Substitutions in a minibinder against a Hymenobacter carboxypeptidase-like regulatory domain-containing protein

The target is a carboxypeptidase-like regulatory domain-containing protein from Hymenobacter. Its site combines strands carrying small polar and hydrophobic side chains with proline-rich loops. All structures and binding effects described here are computed, not measured.

Target sequence: MRILLGALLILLLNLAARPGWAQTSTPYPPLTGQVVNSGHRPLAGVSILVMGTTLSTTANWEGAFLLPVPGPGTYSLRFDYPAHLLTDVVVTDTTRRPLRVTLFSTQPPVRARRPKS

Starting binder: NKKKKIIKKATKKFIKFKKEMKKKIKDSGLEDSELVKMLSRTLGQNFQQLIAKVKNDDDDDDDDDDELEKKVDEAVDQLFSIYKNTYEYLLSQ

Computed backbone of the complex, before any changes:
């Protein structure tokens, strides 16, 4: 039988010459950052959602997060953490990374169920 | 029922995708990268969120199960495409 390896290699090289295909290009970087409270301490377990999608991540014990995104564009990220204000951050291609996001507590030291006069 | 079959198909694609990415990570020597580990942790979480949406989408349309299957398949492929792109980014660093 004949050798098919050479023919296959030539075919692949011709595909590389086609419009729209050259080599694997560098993929788009993920959104990374850190979530802290107003005292600059990391918040572990913060939920970060790309609004309008199901794509989300959680911050680790250092408050660090990594969120994959489909490519260039503008993303609205919703940060959700118990007893903190829901915080939306708009990220564009020019937004510096890594992100640093501060969440503010909604809960004073005094509980709402305290008796009142 | 048809939702269970759709979820089973998606789960098989997920298992295959995870094996593929695990091999690429190992071949790149980046199993200990914190960013790669963070990405891998959230992959399962995002897939489960997608599946949960399918399970809870009982009453929206009362529609054609073929349309649901197509919609789910496209969403799964999009999720894996995003993750594959991001894995390739991290592994090329």
């Amino acid at each position: 039988m004949r050798i098919l390896l050479g023919a296959l290699l030539i075919l692949l090289l011709n595909l590389a010459a086609r419009p729209g295909w050259a080599q694997t290009s560098t993929p788009y970087p993920p959104l990374t950052g850190q979530v802290v409270n107003s005292g600059h301490r990391p918040l572990a377990g913060v939920s970060i959602l790309v609004m309008g999608t199901t794509l989300s991540t959680t911050a680790n014990w250092e408050g660090a997060f990594l969120l994959p995104v489909p490519g260039p564009g503008t993303y609205s990220l919703r940060f959700d953490y118990p007893a903190h204000l829901l915080t939306d951050v708009v990220v564009t291609d020019t937004t510096r990374r890594p992100l640093r996001v501060t969440l503010f507590s909604t809960q004073p030291p005094v509980r709402a169920r305290r008796p009142k006069s | 029922n048809k939702k269970k079959k759709i979820i089973k198909k998606a789960t098989k694609k997920f298992i295959k995708f995870k094996k593929e990415m695990k091999k690429k990570i190992k071949d790149s020597g980046l199993e200990d990268s914190e960013l790669v580990k963070m990405l891998s942790r959230t992959l399962g979480q995002n897939f489960q969120q997608l599946i949960a949406k399918v399970k809870n989408d009982d009453d929206d349309d009362d529609d054609d199960d073929d349309e649901l299957e197509k919609k789910v398949d496209e969403a799964v492929d999009q999720l894996f495409s995003i993750y594959k792109n991001t894995y390739e980014y991290l592994l090329s660093q």

Initially, binder helix 2 lies along target strand residues S56–T58 and A64–L66, while helix 3 meets target loop residues P27–P30 and P68–P70. Below, residues belong to the binder unless labelled as the target's. Each round modifies the best design so far, the incumbent, and substitutions carry forward only where stated.

Round 1 tests K53->R/L79->F/Y89->E. K53 and L79 graze target T54 and L55, respectively, and Y89 lies across target P27–P30. In this binder, the combination is predicted to impair binding severely. R53 and F79 pack more closely, but E89 loses target P30, the binder shifts, and R41 loses a hydrogen bond to target T58. A carboxylate probably suits the nonpolar proline rings poorly.

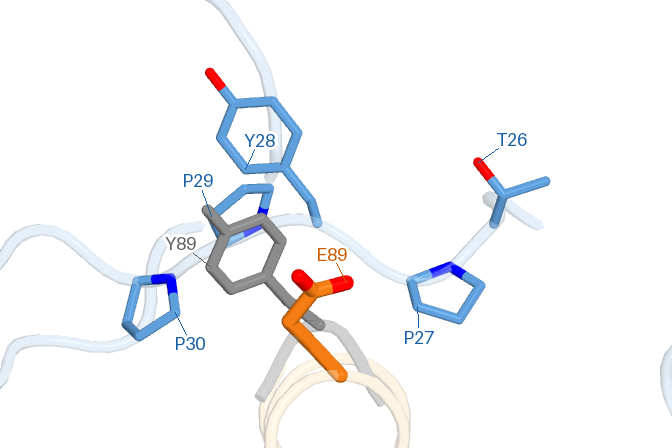
Y89->E beside target T26–P30, with the old side chain gray, the new one orange and target residues blue. These views use one predicted model apiece and draw its polar contacts as dashes; the description keeps to bonds found in a majority of the models.

Round 2 tests F14->Y/Y87->F, at positions without persistent target contact. The predicted consequence is weakened binding. Neither new ring engages the target, and L39 loses target P68. Adding and removing hydroxyls may disturb the binder's own packing.

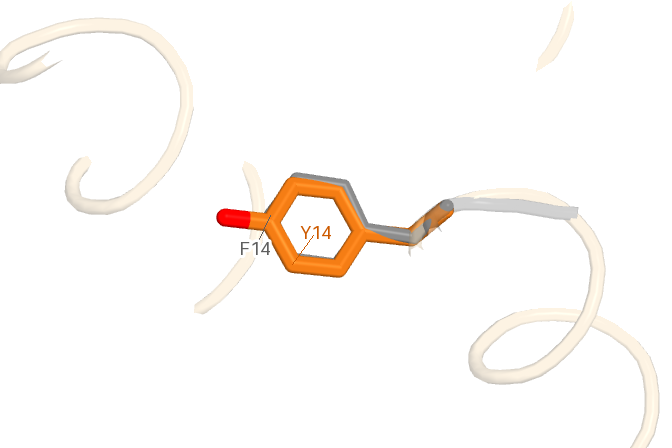
F14->Y, with the old binder overlaid on the new pose and no target residue near enough to draw.

Round 3 tests L39->I/R41->Q/N85->I. L39 rests on target L66 and P68, R41 hydrogen-bonds to target T58, and N85 touches target P27 and bonds to the target Y28 backbone. The variant is predicted to bind less strongly than the incumbent. I39 loses target P68 and Q41 disengages, while I85 packs against target S25, P27, Y28 and P70. The added nonpolar contact apparently cannot offset the lost hydrogen bonds and helix 2 packing.

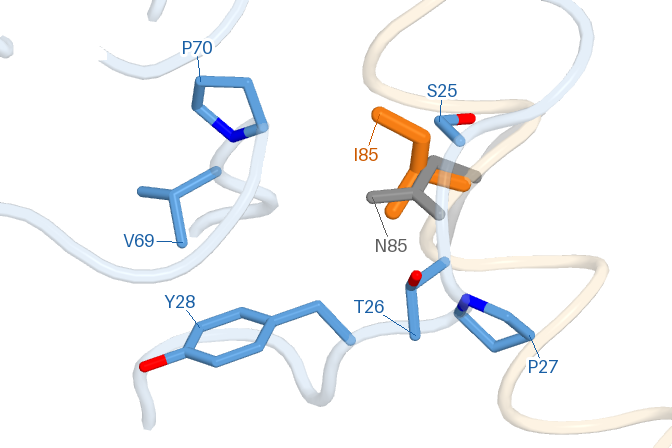
N85->I among target S25–Y28, V69 and P70, with the old binder overlaid on the new pose.

Round 4 tests Q45->T/E88->S/Y89->I. Q45 brushes target T58, E88 brushes target P27, and Y89 covers target P27–P30. Introduced together, these substitutions impair modelled binding. The pose shifts, T45 and S88 make no lasting contact, and I89 reaches only target P27 and Y28. A short branched chain likely covers this loop less well than a ring.

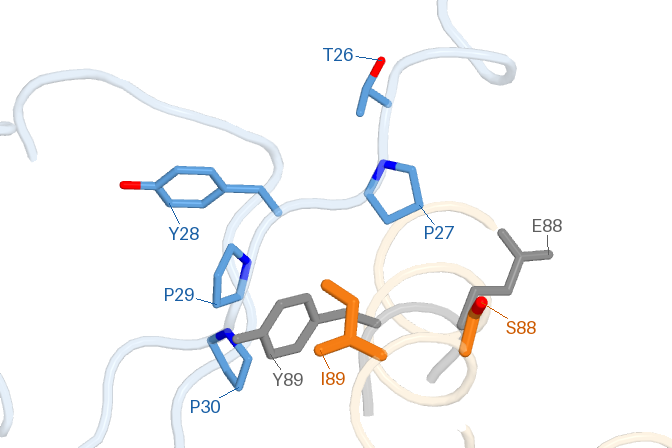
E88->S/Y89->I beside target T26–P30.

Round 5 tests N46->M/E88->S/Y89->R. N46 touches target L55 and bonds to the target S56 backbone, while the other two face the target P27 loop. The computed consequence is greatly weakened binding. The variant cannot be placed reliably, so its contacts are unknown. Removing both a hydrogen-bonding amide and a ring may undermine two parts of the interface at once.

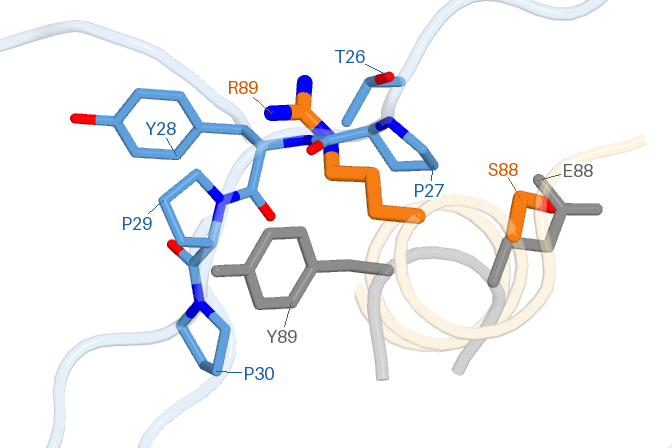
E88->S/Y89->R near target T26–P30, with the variant overlaid on the incumbent's pose.

Round 6 tests K16->A/K84->A, replacing lysines that have no stable target contact. The variant is predicted to bind more strongly and becomes the incumbent. The binder shifts, A84 grazes target W21, and E88 settles against target P27. Trimming a long charged chain at 84 may let the target approach, although neither substitution is tested alone.

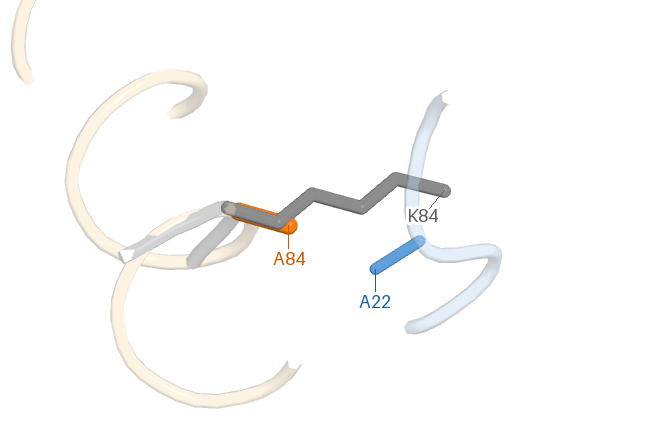
K84->A near target A22, with the old binder overlaid on the new pose.

Round 7 tests E34->K/N85->S/E88->A. E34 has no regular target partner, N85 now only skims target T24, P27 and Y28, and E88 rests on target P27. In this binder, the set improves predicted binding and is retained. In a shifted pose, K34 forms a salt bridge with target E62, and S85 hydrogen-bonds to the backbone of target T26 and Y28. A88 keeps target P27, and F80 gains target W21. Charge pairing and a closer fit of the small serine plausibly both contribute.

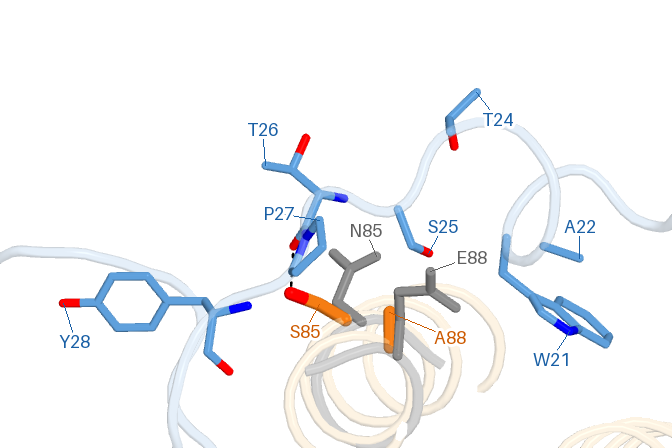
N85->S/E88->A beside target W21, A22 and T24–Y28.

Round 8 tests E20->D/Q45->E. E20 lightly touches target W21, and Q45 target T57 and T58. The predicted consequence is roughly preserved binding, and the incumbent stays. D20 packs against target W21, and E45 hydrogen-bonds to both threonines. The cost of desolvating a carboxylate may cancel the benefit of these bonds.

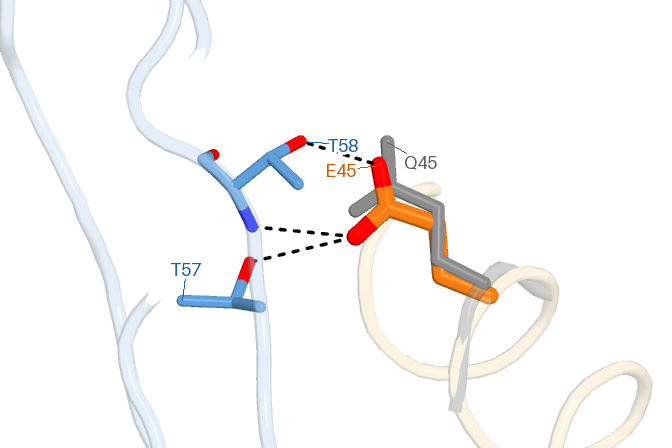
Q45->E beside target T57 and T58.

Round 9 tests I82->H/Y89->F. I82 nestles among target L55 and P68–P70, and Y89 spans target P27–P30. The variant is expected to bind far less strongly than the incumbent. F89 keeps the tyrosine's packing, but H82 retains only target P70, and T42, N46 and S85 lose hydrogen bonds. A polar ring in a hydrophobic patch is the likelier cause, though the missing tyrosine hydroxyl may also matter.

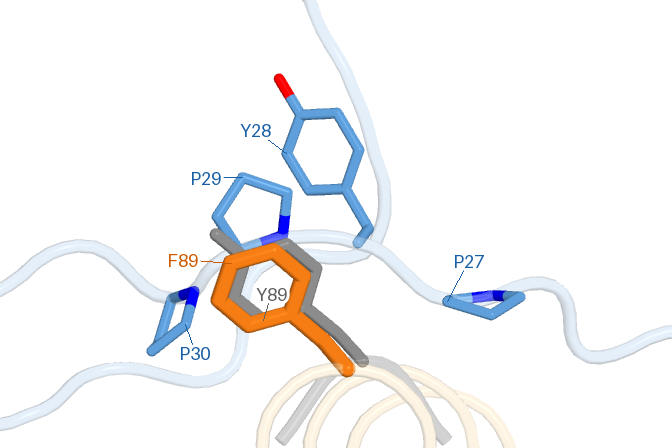
Y89->F beside target P27–P30.

Round 10 tests E20->R/F80->Y. E20 grazes target W21, and F80 packs against it. Introduced together, the substitutions impair computed binding. Neither new residue holds a target contact, and F17 also loses target W21. This tryptophan seems to prefer the original nonpolar ring at 80, a neighbor shorter than arginine at 20, or both.

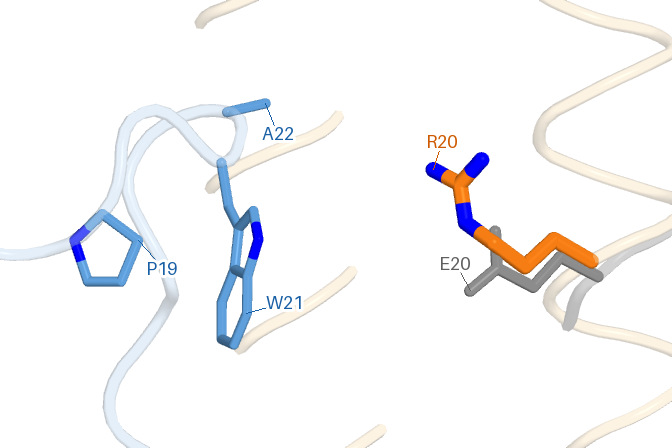
E20->R near target P19, W21 and A22.

Round 11 tests F17->Y/E20->I/A88->M. F17 and, marginally, E20 touch target W21, while A88 touches target P27. The predicted consequence is much weaker binding. All three replacements pack against the same partners, N46 loses a bond to the target backbone, and T42 gains one. These contacts do not explain the decline.

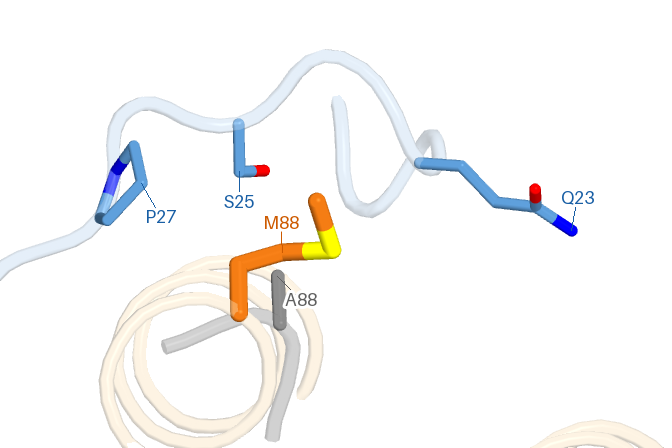
A88->M near target Q23, S25 and P27, with the old binder overlaid on the new pose.

Round 12 tests L39->F/L90->I. L39 sits against target L66 and P68, and L90 skims target P30 and L66. The variant is modelled to bind far less strongly than the incumbent. F39 only brushes target L66, I90 disengages, and T42, N46 and S85 lose hydrogen bonds. Together with round 3, this suggests that position 39 needs leucine's shape as well as its hydrophobicity.

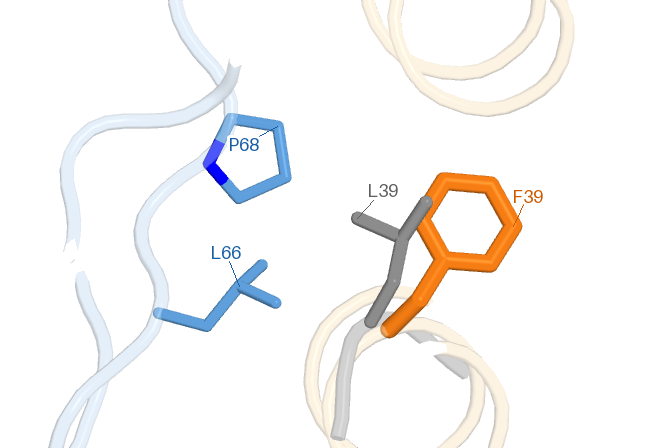
L39->F beside target L66 and P68.

Round 13 tests A84->R/Y89->M. A84 lightly contacts target W21 and S25, and Y89 covers target P27–P30. In this binder, the pair sharply impairs predicted binding. R84 finds no partner, M89 misses target P30, and F17 and F80 lose target W21. A long cation at 84 may displace the tryptophan, consistent with round 6, but losing the ring at 89 could contribute as well.

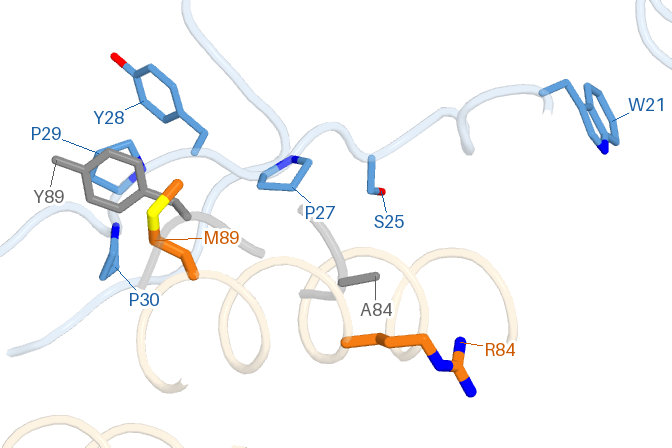
A84->R/Y89->M near target W21, S25 and P27–P30.

Round 14 tests T86->L/Y89->E. T86 sits between target P30 and P68, beside the loop that Y89 covers. The computed consequence is severely weakened binding. No dependable pose emerges. Leucine may crowd the prolines, compounding the mismatch suspected for glutamate in round 1.

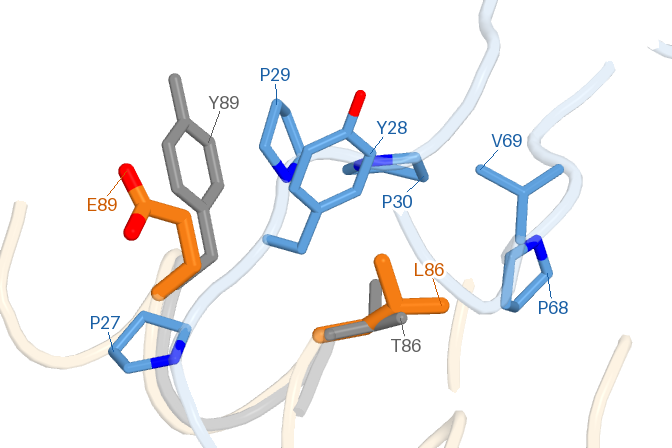
T86->L/Y89->E near target P27–P30, P68 and V69, with the variant overlaid on the incumbent's pose.

Round 15 tests Y83->H/T86->A. Both original residues touch target P68, and T86 also touches target P30. The variant is predicted to bind more strongly and becomes the incumbent. H83 keeps target P68, A86 keeps target P30, and T42 gains a bond to the target L66 backbone. Meanwhile, Y89 loses target P30 and N46 its bond to target T54. Smaller side chains may seat the helix better, though the contacts leave the reason uncertain.

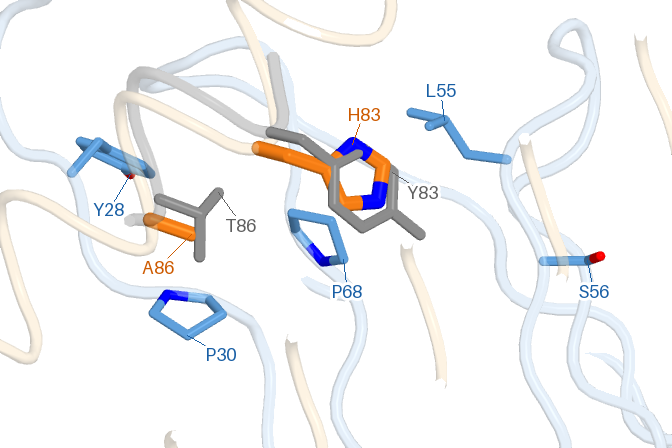
Y83->H/T86->A among target Y28, P30, L55, S56 and P68.

Round 16 tests K24->R/D58->P/A88->M. Of the original residues, only A88 has a steady partner, target P27. Introduced together, these substitutions have little effect on predicted binding and are not retained. R24 and P58 stay out of the interface, while M88 adds target S25. Methionine thus appears tolerated at 88, which points to F17->Y or E20->I in round 11.

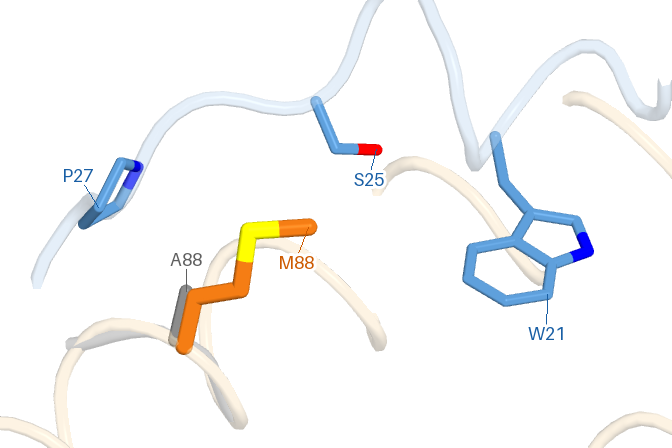
A88->M near target W21, S25 and P27.

The best design is the round 15 variant, which carries K16->A/E34->K/Y83->H/K84->A/N85->S/T86->A/E88->A and is predicted to bind far more strongly than the starting binder.

Final binder: NKKKKIIKKATKKFIAFKKEMKKKIKDSGLEDSKLVKMLSRTLGQNFQQLIAKVKNDDDDDDDDDDELEKKVDEAVDQLFSIHASAYAYLLSQ

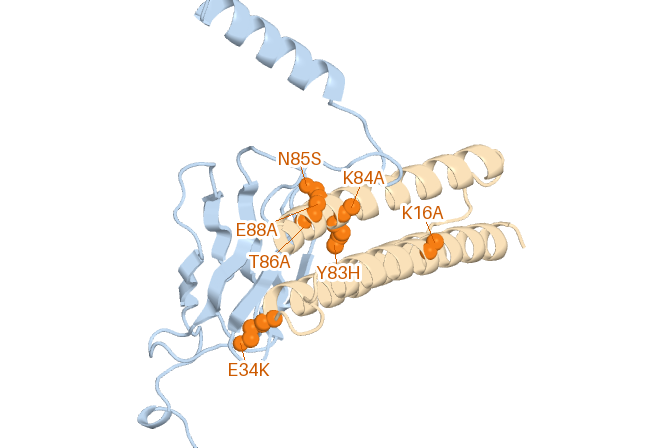
The final complex, with the target pale blue, the binder pale orange and side chains that differ from the start as orange spheres.

The predictions favor a hydrophobic center, with L35, M38 and L39 around target L66 and I82 against target L55 and P68–P70. Beside it, R41, T42, Q45, N46 and Q49 supply hydrogen bonds to target S56–T58, and a cation at 34 pairs with target E62. Along the target loops, they favor phenylalanines at 17 and 80 against target W21, histidine at 83, small residues at 84–86 including a backbone-binding serine at 85, and tyrosine at 89 over target P27–P29. Position 88 appears more permissive. They disfavor replacing Y89, reshaping L39, making 82 polar, removing the hydrogen-bonding groups at 41 or 46, and adding bulk at 84 or 86. Because every substitution is tested alongside others, these preferences for individual positions remain inferences.